# Mutations in a minibinder against an FeS cluster biogenesis protein

The target is an FeS cluster biogenesis domain-containing protein from Pseudomonadota.

Target sequence: MIKITDAAAAQIRAANNNPDVFEMILRVAAYQEDDGSVNYGMGFDTEREADEHLVVNGIEILIAASSTPYLQGVTLDFVEMNPGDMRFIFIPPYSAEDGPESDSEPDADATSAE

Starting binder sequence: NSPASRARERLIRAFVRRWYRSARLLMKRKLRRMKREGASPANIRRARRLIRIFEDDYRAFQRARGLTHEEMLEFGHYLFELEVAVLAIP

Backbone model:
Amino acid sequence: MIKITDAAAAQIRAANNNPDVFEMILRVAAYQEDDGSVNYGMGFDTEREADEHLVVNGIEILIAASSTPYLQGVTLDFVEMNPGDMRFIFIPPYSAEDGPESDSEPDADATSAE
Amino acid sequence: NSPASRARERLIRAFVRRWYRSARLLMKRKLRRMKREGASPANIRRARRLIRIFEDDYRAFQRARGLTHEEMLEFGHYLFELEVAVLAIP
């Protein structure tokens, strides 16, 4: 299922300490593009009848049923993208560095001395 | 850019707009509570400034053209980070 790092949970929890947010729950959404890539959204929202409720690392989240397949093994993190620039990011379960033989680089390999 | 790509853009923009309206309400409620409960003047000024930035940046987003889907979603994450920062002020 979706995972939330300690850093992300801490940031969300700080917002949830606000009494005005206690009726709102973090919603995480995911949808697949035509090219197979997955895009994500997040925000505070209210519960809808068909939502899946989860508690992950102490954070209650809402997921629409249509998003659930695209969130399996995804990690929500809160990181410094640039000095002073903190961002929430979604990390897919497969690593960009794993070597499943991306032959999309054969031209690069053909000139790999470069 | 396919017709499906433009339809996706519309869905992303509608999502950001719906969320923006809710987020703005929450942040303004927070600011009113801070004033009522005696939050520090520095914290009140910080909340006001972040809310103004949030509103101004959303208006810029509404006017922006040519954004990729990734850029639009990244902007939504940026606005959410502003919301969280406001809500976390003591």

All structures and binding effects described here are computed predictions, and none has been measured.

1. The first baseline is the starting binder, which has no reliably modelled position on the target, so the partners of its Leu26, in helix 1, are unknown. Is L26E likely to harm binding? Yes, it is predicted to be harmful, and leucine stays. The variant cannot be placed reliably either, so no contact explains the loss.

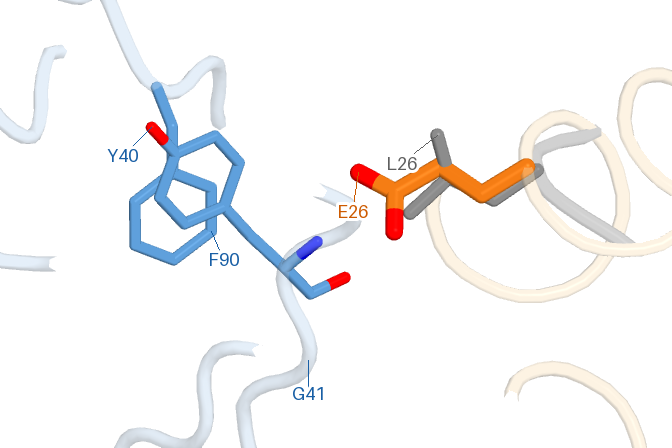
L26E near target Tyr40, Gly41 and Phe90, with the old binder laid onto the new pose, the old side chain gray, the new one orange and target residues blue. In every panel, a dashed line is a polar contact in that particular model; only those that persist from model to model count as bonds in the text.

2. Binder Arg18, also in helix 1, likewise has no assignable partners. Does R18D leave binding unchanged? No, predicted binding goes down, and arginine stays. The mutation shortens the side chain and reverses its charge, but the docking is still too uncertain to show a cause.

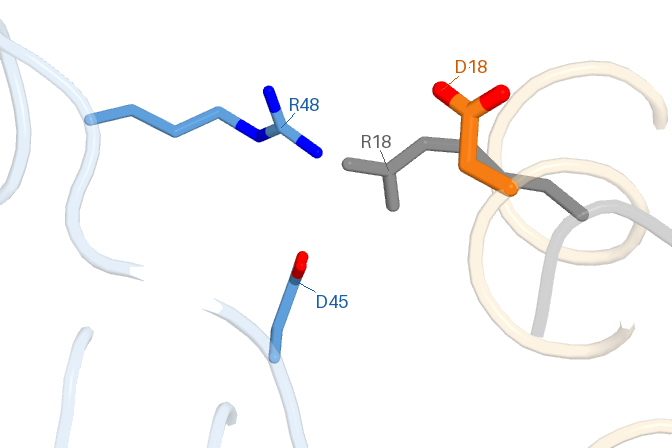
R18D with target Asp45 and Arg48.

3. Back at binder Leu26, whose partners remain unknown, how does L26I affect recognition of the target? Predicted recognition improves greatly, and this variant becomes the baseline. The binder now takes a well-defined position, with Ile26 against target Asp20, Val21, Met24 and Phe44. Isoleucine is the same size as leucine but branches closer to the backbone, so shape probably accounts for its fit in this largely hydrophobic patch.

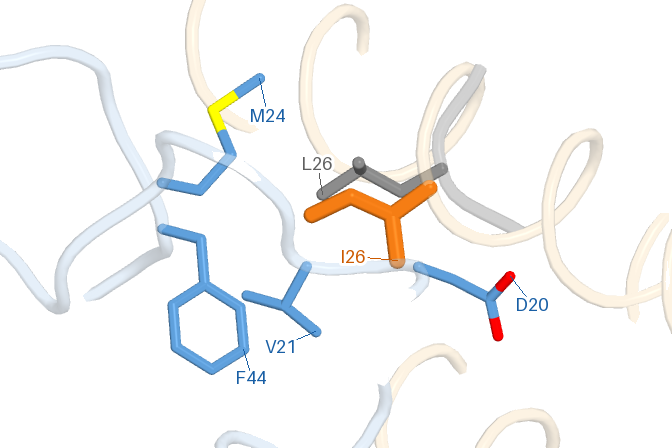
L26I with target Asp20, Val21, Met24 and Phe44.

4. Binder Ile26 spans the target's loop residues Asp20, Val21 and Met24 and its strand residue Phe44. If the I26V variant were built, would it beat the baseline? Probably not; it is predicted to fall short, and isoleucine stays. Val26 keeps the loop contacts but loses Phe44, and binder Arg8 loses its hydrogen bond to the backbone of target Gln32. Valine has the same branching with one carbon fewer, which suggests that reach matters as well as shape.

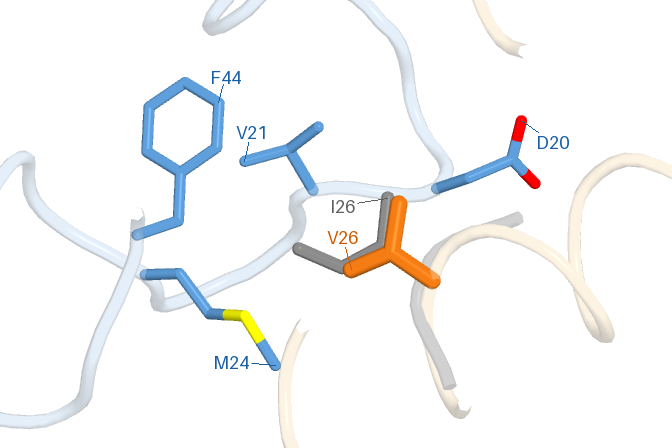
I26V with target Asp20, Val21, Met24 and Phe44.

5. Binder Glu83, in helix 3, rests against target Phe44. Is E83A likely to be harmful? No, it is predicted to benefit binding, and it joins the baseline. Ala83 makes no lasting target contact, but binder Ser22 now meets Phe44, and binder Trp19 touches and hydrogen-bonds to target Asp45. The backbone of binder Leu87 loses a hydrogen bond to target Asn18. Removing a carboxylate from beside a nonpolar ring may let helix 1 settle more closely.

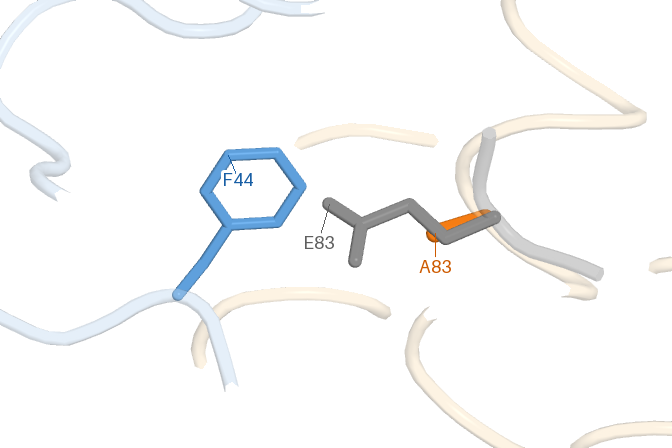
E83A with target Phe44.

6. Binder Trp19, in helix 1, covers target strand residues Ala29, Gly41, Met42, Gly43 and Asp45, hydrogen-bonding to the last. Does W19M leave binding unchanged? No, predicted binding rises sharply, and the mutation is carried forward. Met19 lies along target Met42, Gly43, Phe44 and Asp45, without the hydrogen bond. Binder Phe15 takes over Ala29 and Gly41, binder Leu73 leaves Gly41, and binder Arg8 comes against target Gln32. A slim, flexible side chain probably follows this strand better than a bulky indole, leaving room for Phe15.

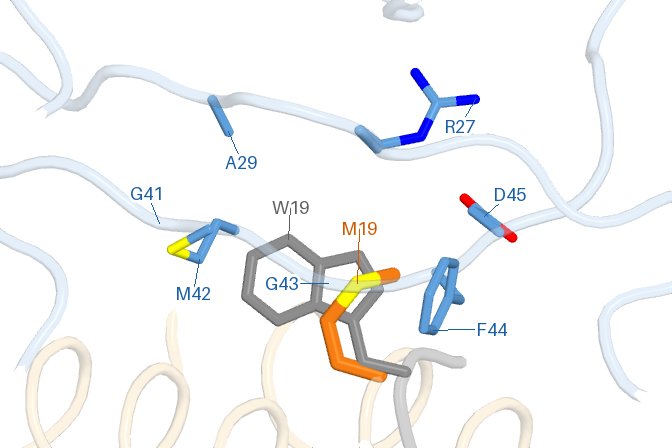
W19M with target Arg27, Ala29 and the stretch from Gly41 to Asp45.

7. Binder Glu74, in helix 3, has no persistent partner on the target. What does E74M do to recognition? Predicted recognition looks essentially the same, and the baseline stands. Methionine finds no regular partner either, so its hydrophobic side chain presumably has little to add here.

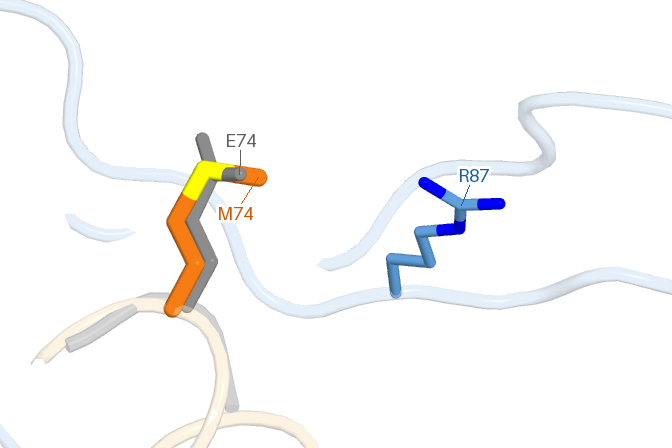
E74M with target Arg87.

8. Binder Lys30, in helix 1, leans on target Asp20. Would a K30H variant outperform the baseline? Probably not; they are predicted to be about even, and lysine stays. His30 still touches Asp20 and hydrogen-bonds to it and to target Asn18. Binder Arg33 and the Leu87 backbone also bond to Asn18, while binder Val84 replaces Leu87 against target Ala15 and binder Ile26 leaves Asp20. Hydrogen bonds to this loop may do little more than replace bonds to water.

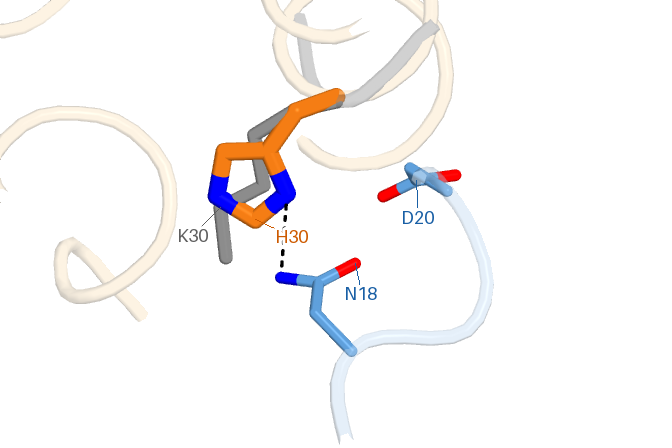
K30H with target Asn18 and Asp20.

9. This step returns to binder Glu74, which makes no stable target contact. Is E74S likely to hurt binding? No, it is expected to be neutral, and the baseline keeps glutamate. Ser74 also stays unengaged, though binder Arg33 gains a hydrogen bond to target Asn18. Acidic, hydrophobic and small polar residues fare alike here, probably because none holds on to the target.

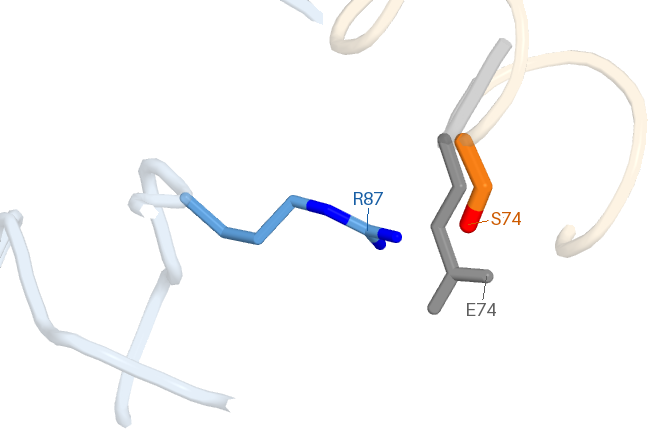
E74S with target Arg87.

10. Binder Ser5, early in helix 1, only grazes target Asp34. Does S5H leave binding unchanged? Yes, predicted binding is about the same, and serine stays. His5 brushes target Glu33 and Asp34, apparently too lightly for the larger side chain to matter.

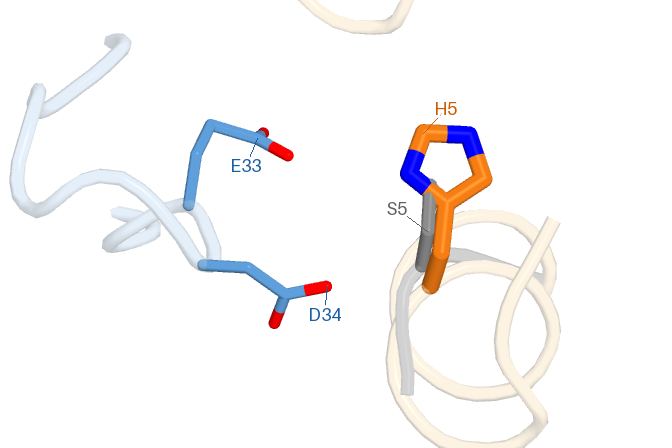
S5H with target Glu33 and Asp34.

11. Given that binder Lys30 sits against target Asp20, how does K30R affect recognition? Modelled recognition is much as before, so the baseline stands. Arg30 keeps that contact, and binder Arg33 and the Leu87 backbone gain hydrogen bonds to target Asn18. Binder Ser22 and Ile26 lose their packing against target Phe44 and Asp20, respectively. One long, positive side chain seems to serve as well as the other beside this aspartate.

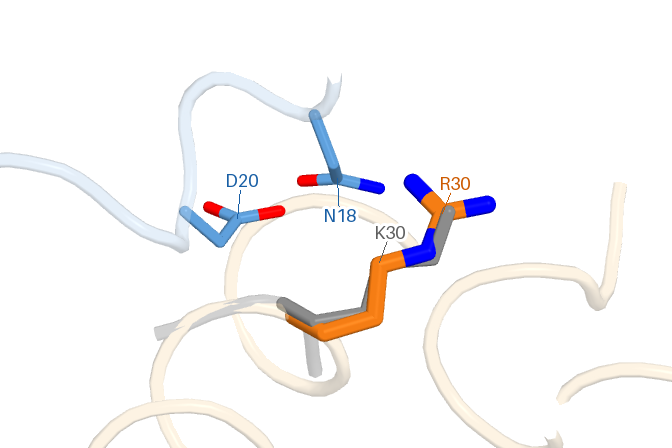
K30R with target Asn18 and Asp20.

12. Binder Ser22, in helix 1, nestles against target Met24 and Phe44 and hydrogen-bonds to the Phe44 backbone. Assuming S22L were built, would it beat the baseline? Probably not; it is predicted to bind less well, and serine stays. Leu22 touches target Met24, Phe44 and Asp45 but lacks the hydrogen bond. Binder Met19 loses target Met42 and Phe44, and binder Phe15 loses target Tyr31, although binder His77 reaches target Gly41 and the binder's Leu87 backbone bonds to target Asn18. Either crowding or the missing hydrogen bond could be responsible.

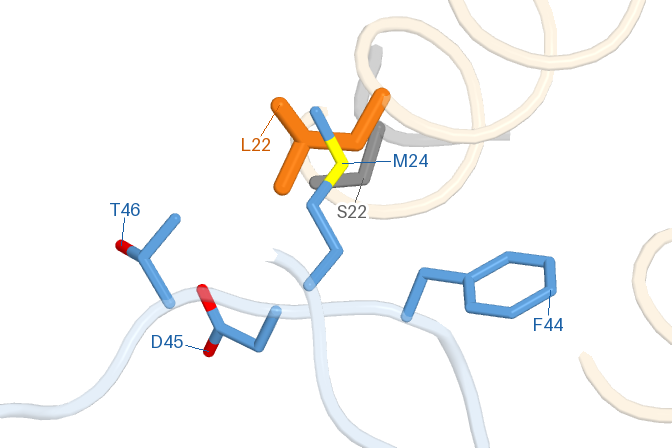
S22L with target Met24, Phe44, Asp45 and Thr46.

13. S22A also removes the hydroxyl that links binder Ser22 to the backbone of target Phe44. Is it likely to be harmful? No, it is predicted to be neutral, and the baseline is retained. Ala22 touches only target Met24, and binder Leu87 loses target Val21. The hydrogen bond thus appears dispensable, which points to bulk as leucine's problem in the previous step.

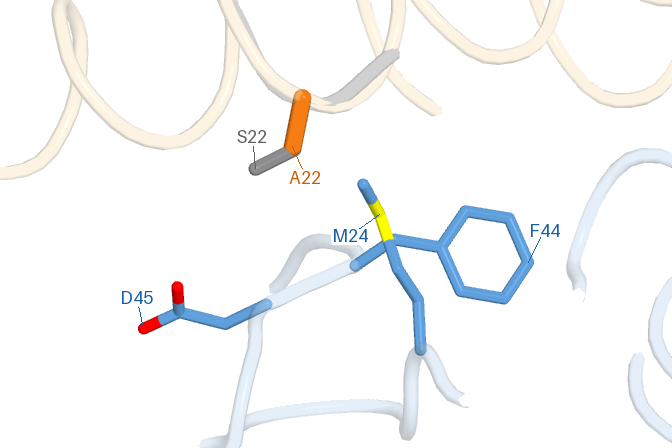
S22A with target Met24, Phe44 and Asp45.

14. Binder Glu70, in helix 3, lies against Asn39 on a target strand. Does E70L leave binding as it is? Yes, computed binding is essentially unchanged, and glutamate stays. Leu70 meets the same asparagine, suggesting that this contact does not depend on charge.

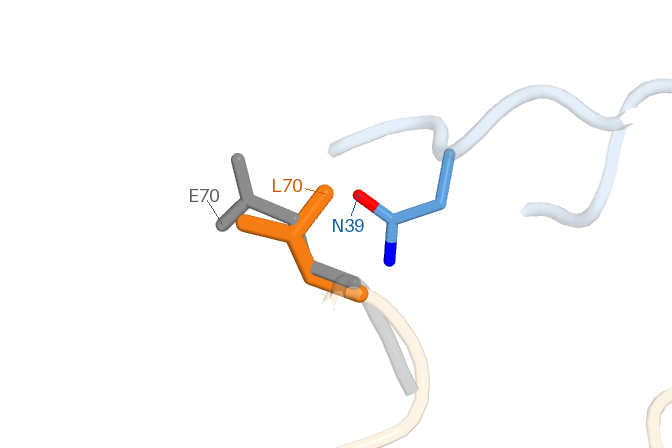
E70L with target Asn39.

15. In the baseline, binder Arg18 forms a salt bridge with target Asp45 and also touches the like-charged target Arg48. What effect does R18P have on recognition? Predicted recognition suffers badly, and arginine stays. Pro18 only skims target Phe44, Asp45 and Arg48. Binder Ser2, Arg8 and Met19 lose contacts with target Asp34, Gln32 and Met42, respectively, while binder Glu74 gains a salt bridge to target Arg87. Proline removes the Asp45 pairing and, lacking a backbone NH, probably distorts helix 1. A need for that pairing would also fit the result for R18D.

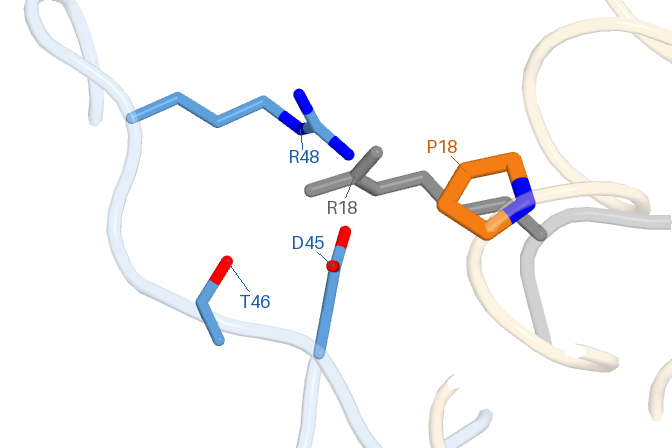
R18P with target Asp45, Thr46 and Arg48.

16. Binder Leu87, late in helix 3, sits among target Ala15, Asn18 and Val21. If built, would L87S bind better than the baseline? Probably not; it is predicted to fall short, and leucine stays. Ser87 touches and hydrogen-bonds to Asn18 but gives up Ala15 and Val21. Binder Leu25, Arg33 and His77 gain contacts with target Met24, Asn18 and Gly41, respectively. These gains apparently cannot replace leucine's hydrophobic cover.

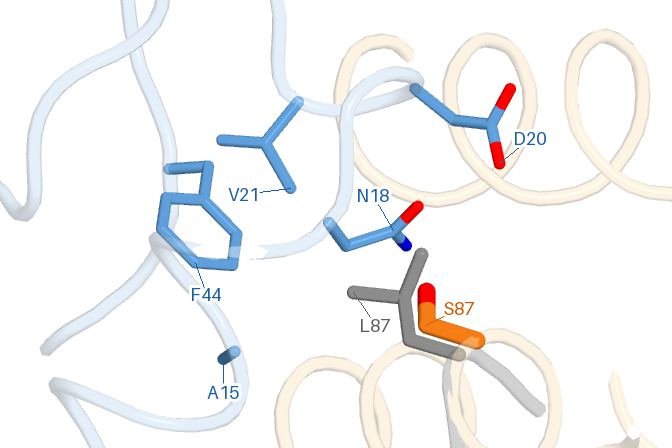
L87S with target Ala15, Asn18, Asp20, Val21 and Phe44.

The best design of the series carries W19M, L26I and E83A. It is predicted to bind far better than the starting binder, and its interface is modelled with confidence.

Final binder sequence: NSPASRARERLIRAFVRRMYRSARLIMKRKLRRMKREGASPANIRRARRLIRIFEDDYRAFQRARGLTHEEMLEFGHYLFELAVAVLAIP

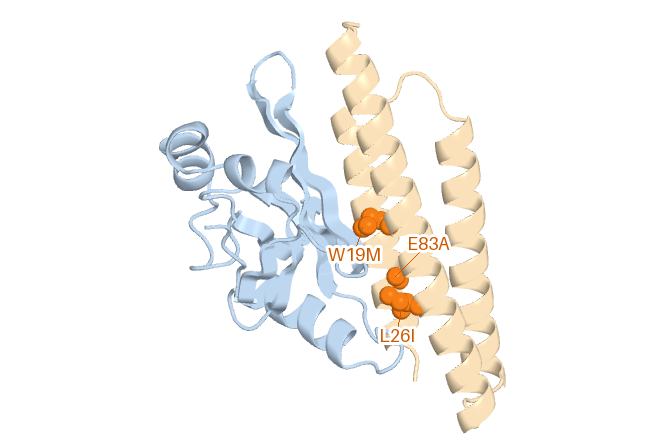
The whole final complex, with the target pale blue, the binder pale orange and the side chains changed by W19M, L26I and E83A as orange spheres.

The predictions favor a binder that lays closely fitting hydrophobic side chains over the target's Gly41 to Asp45 strand and the neighboring Val21 and Met24. On binder helix 1, that means isoleucine at 26 over leucine or valine, flexible methionine at 19 over tryptophan, a small serine or alanine at 22, and arginine at 18 to pair with target Asp45. On helix 3, they favor alanine over glutamate at 83, and leucine at 87 to cover target Ala15 and Val21.

Binder Phe15, Leu73, His77 and Phe80 also lie on the target's strands in the model, while binder Arg8 pairs with target Glu33 and Asp34, and binder Arg33 with target Asp20, though no step tests these positions. Binder positions 5, 30, 70 and 74 tolerate the substitutions tried without a clear gain. The predictions argue against acidic residues at binder positions 18 and 26, proline at 18, bulk at 22, and trading the hydrophobic contacts at 87 for a hydrogen bond.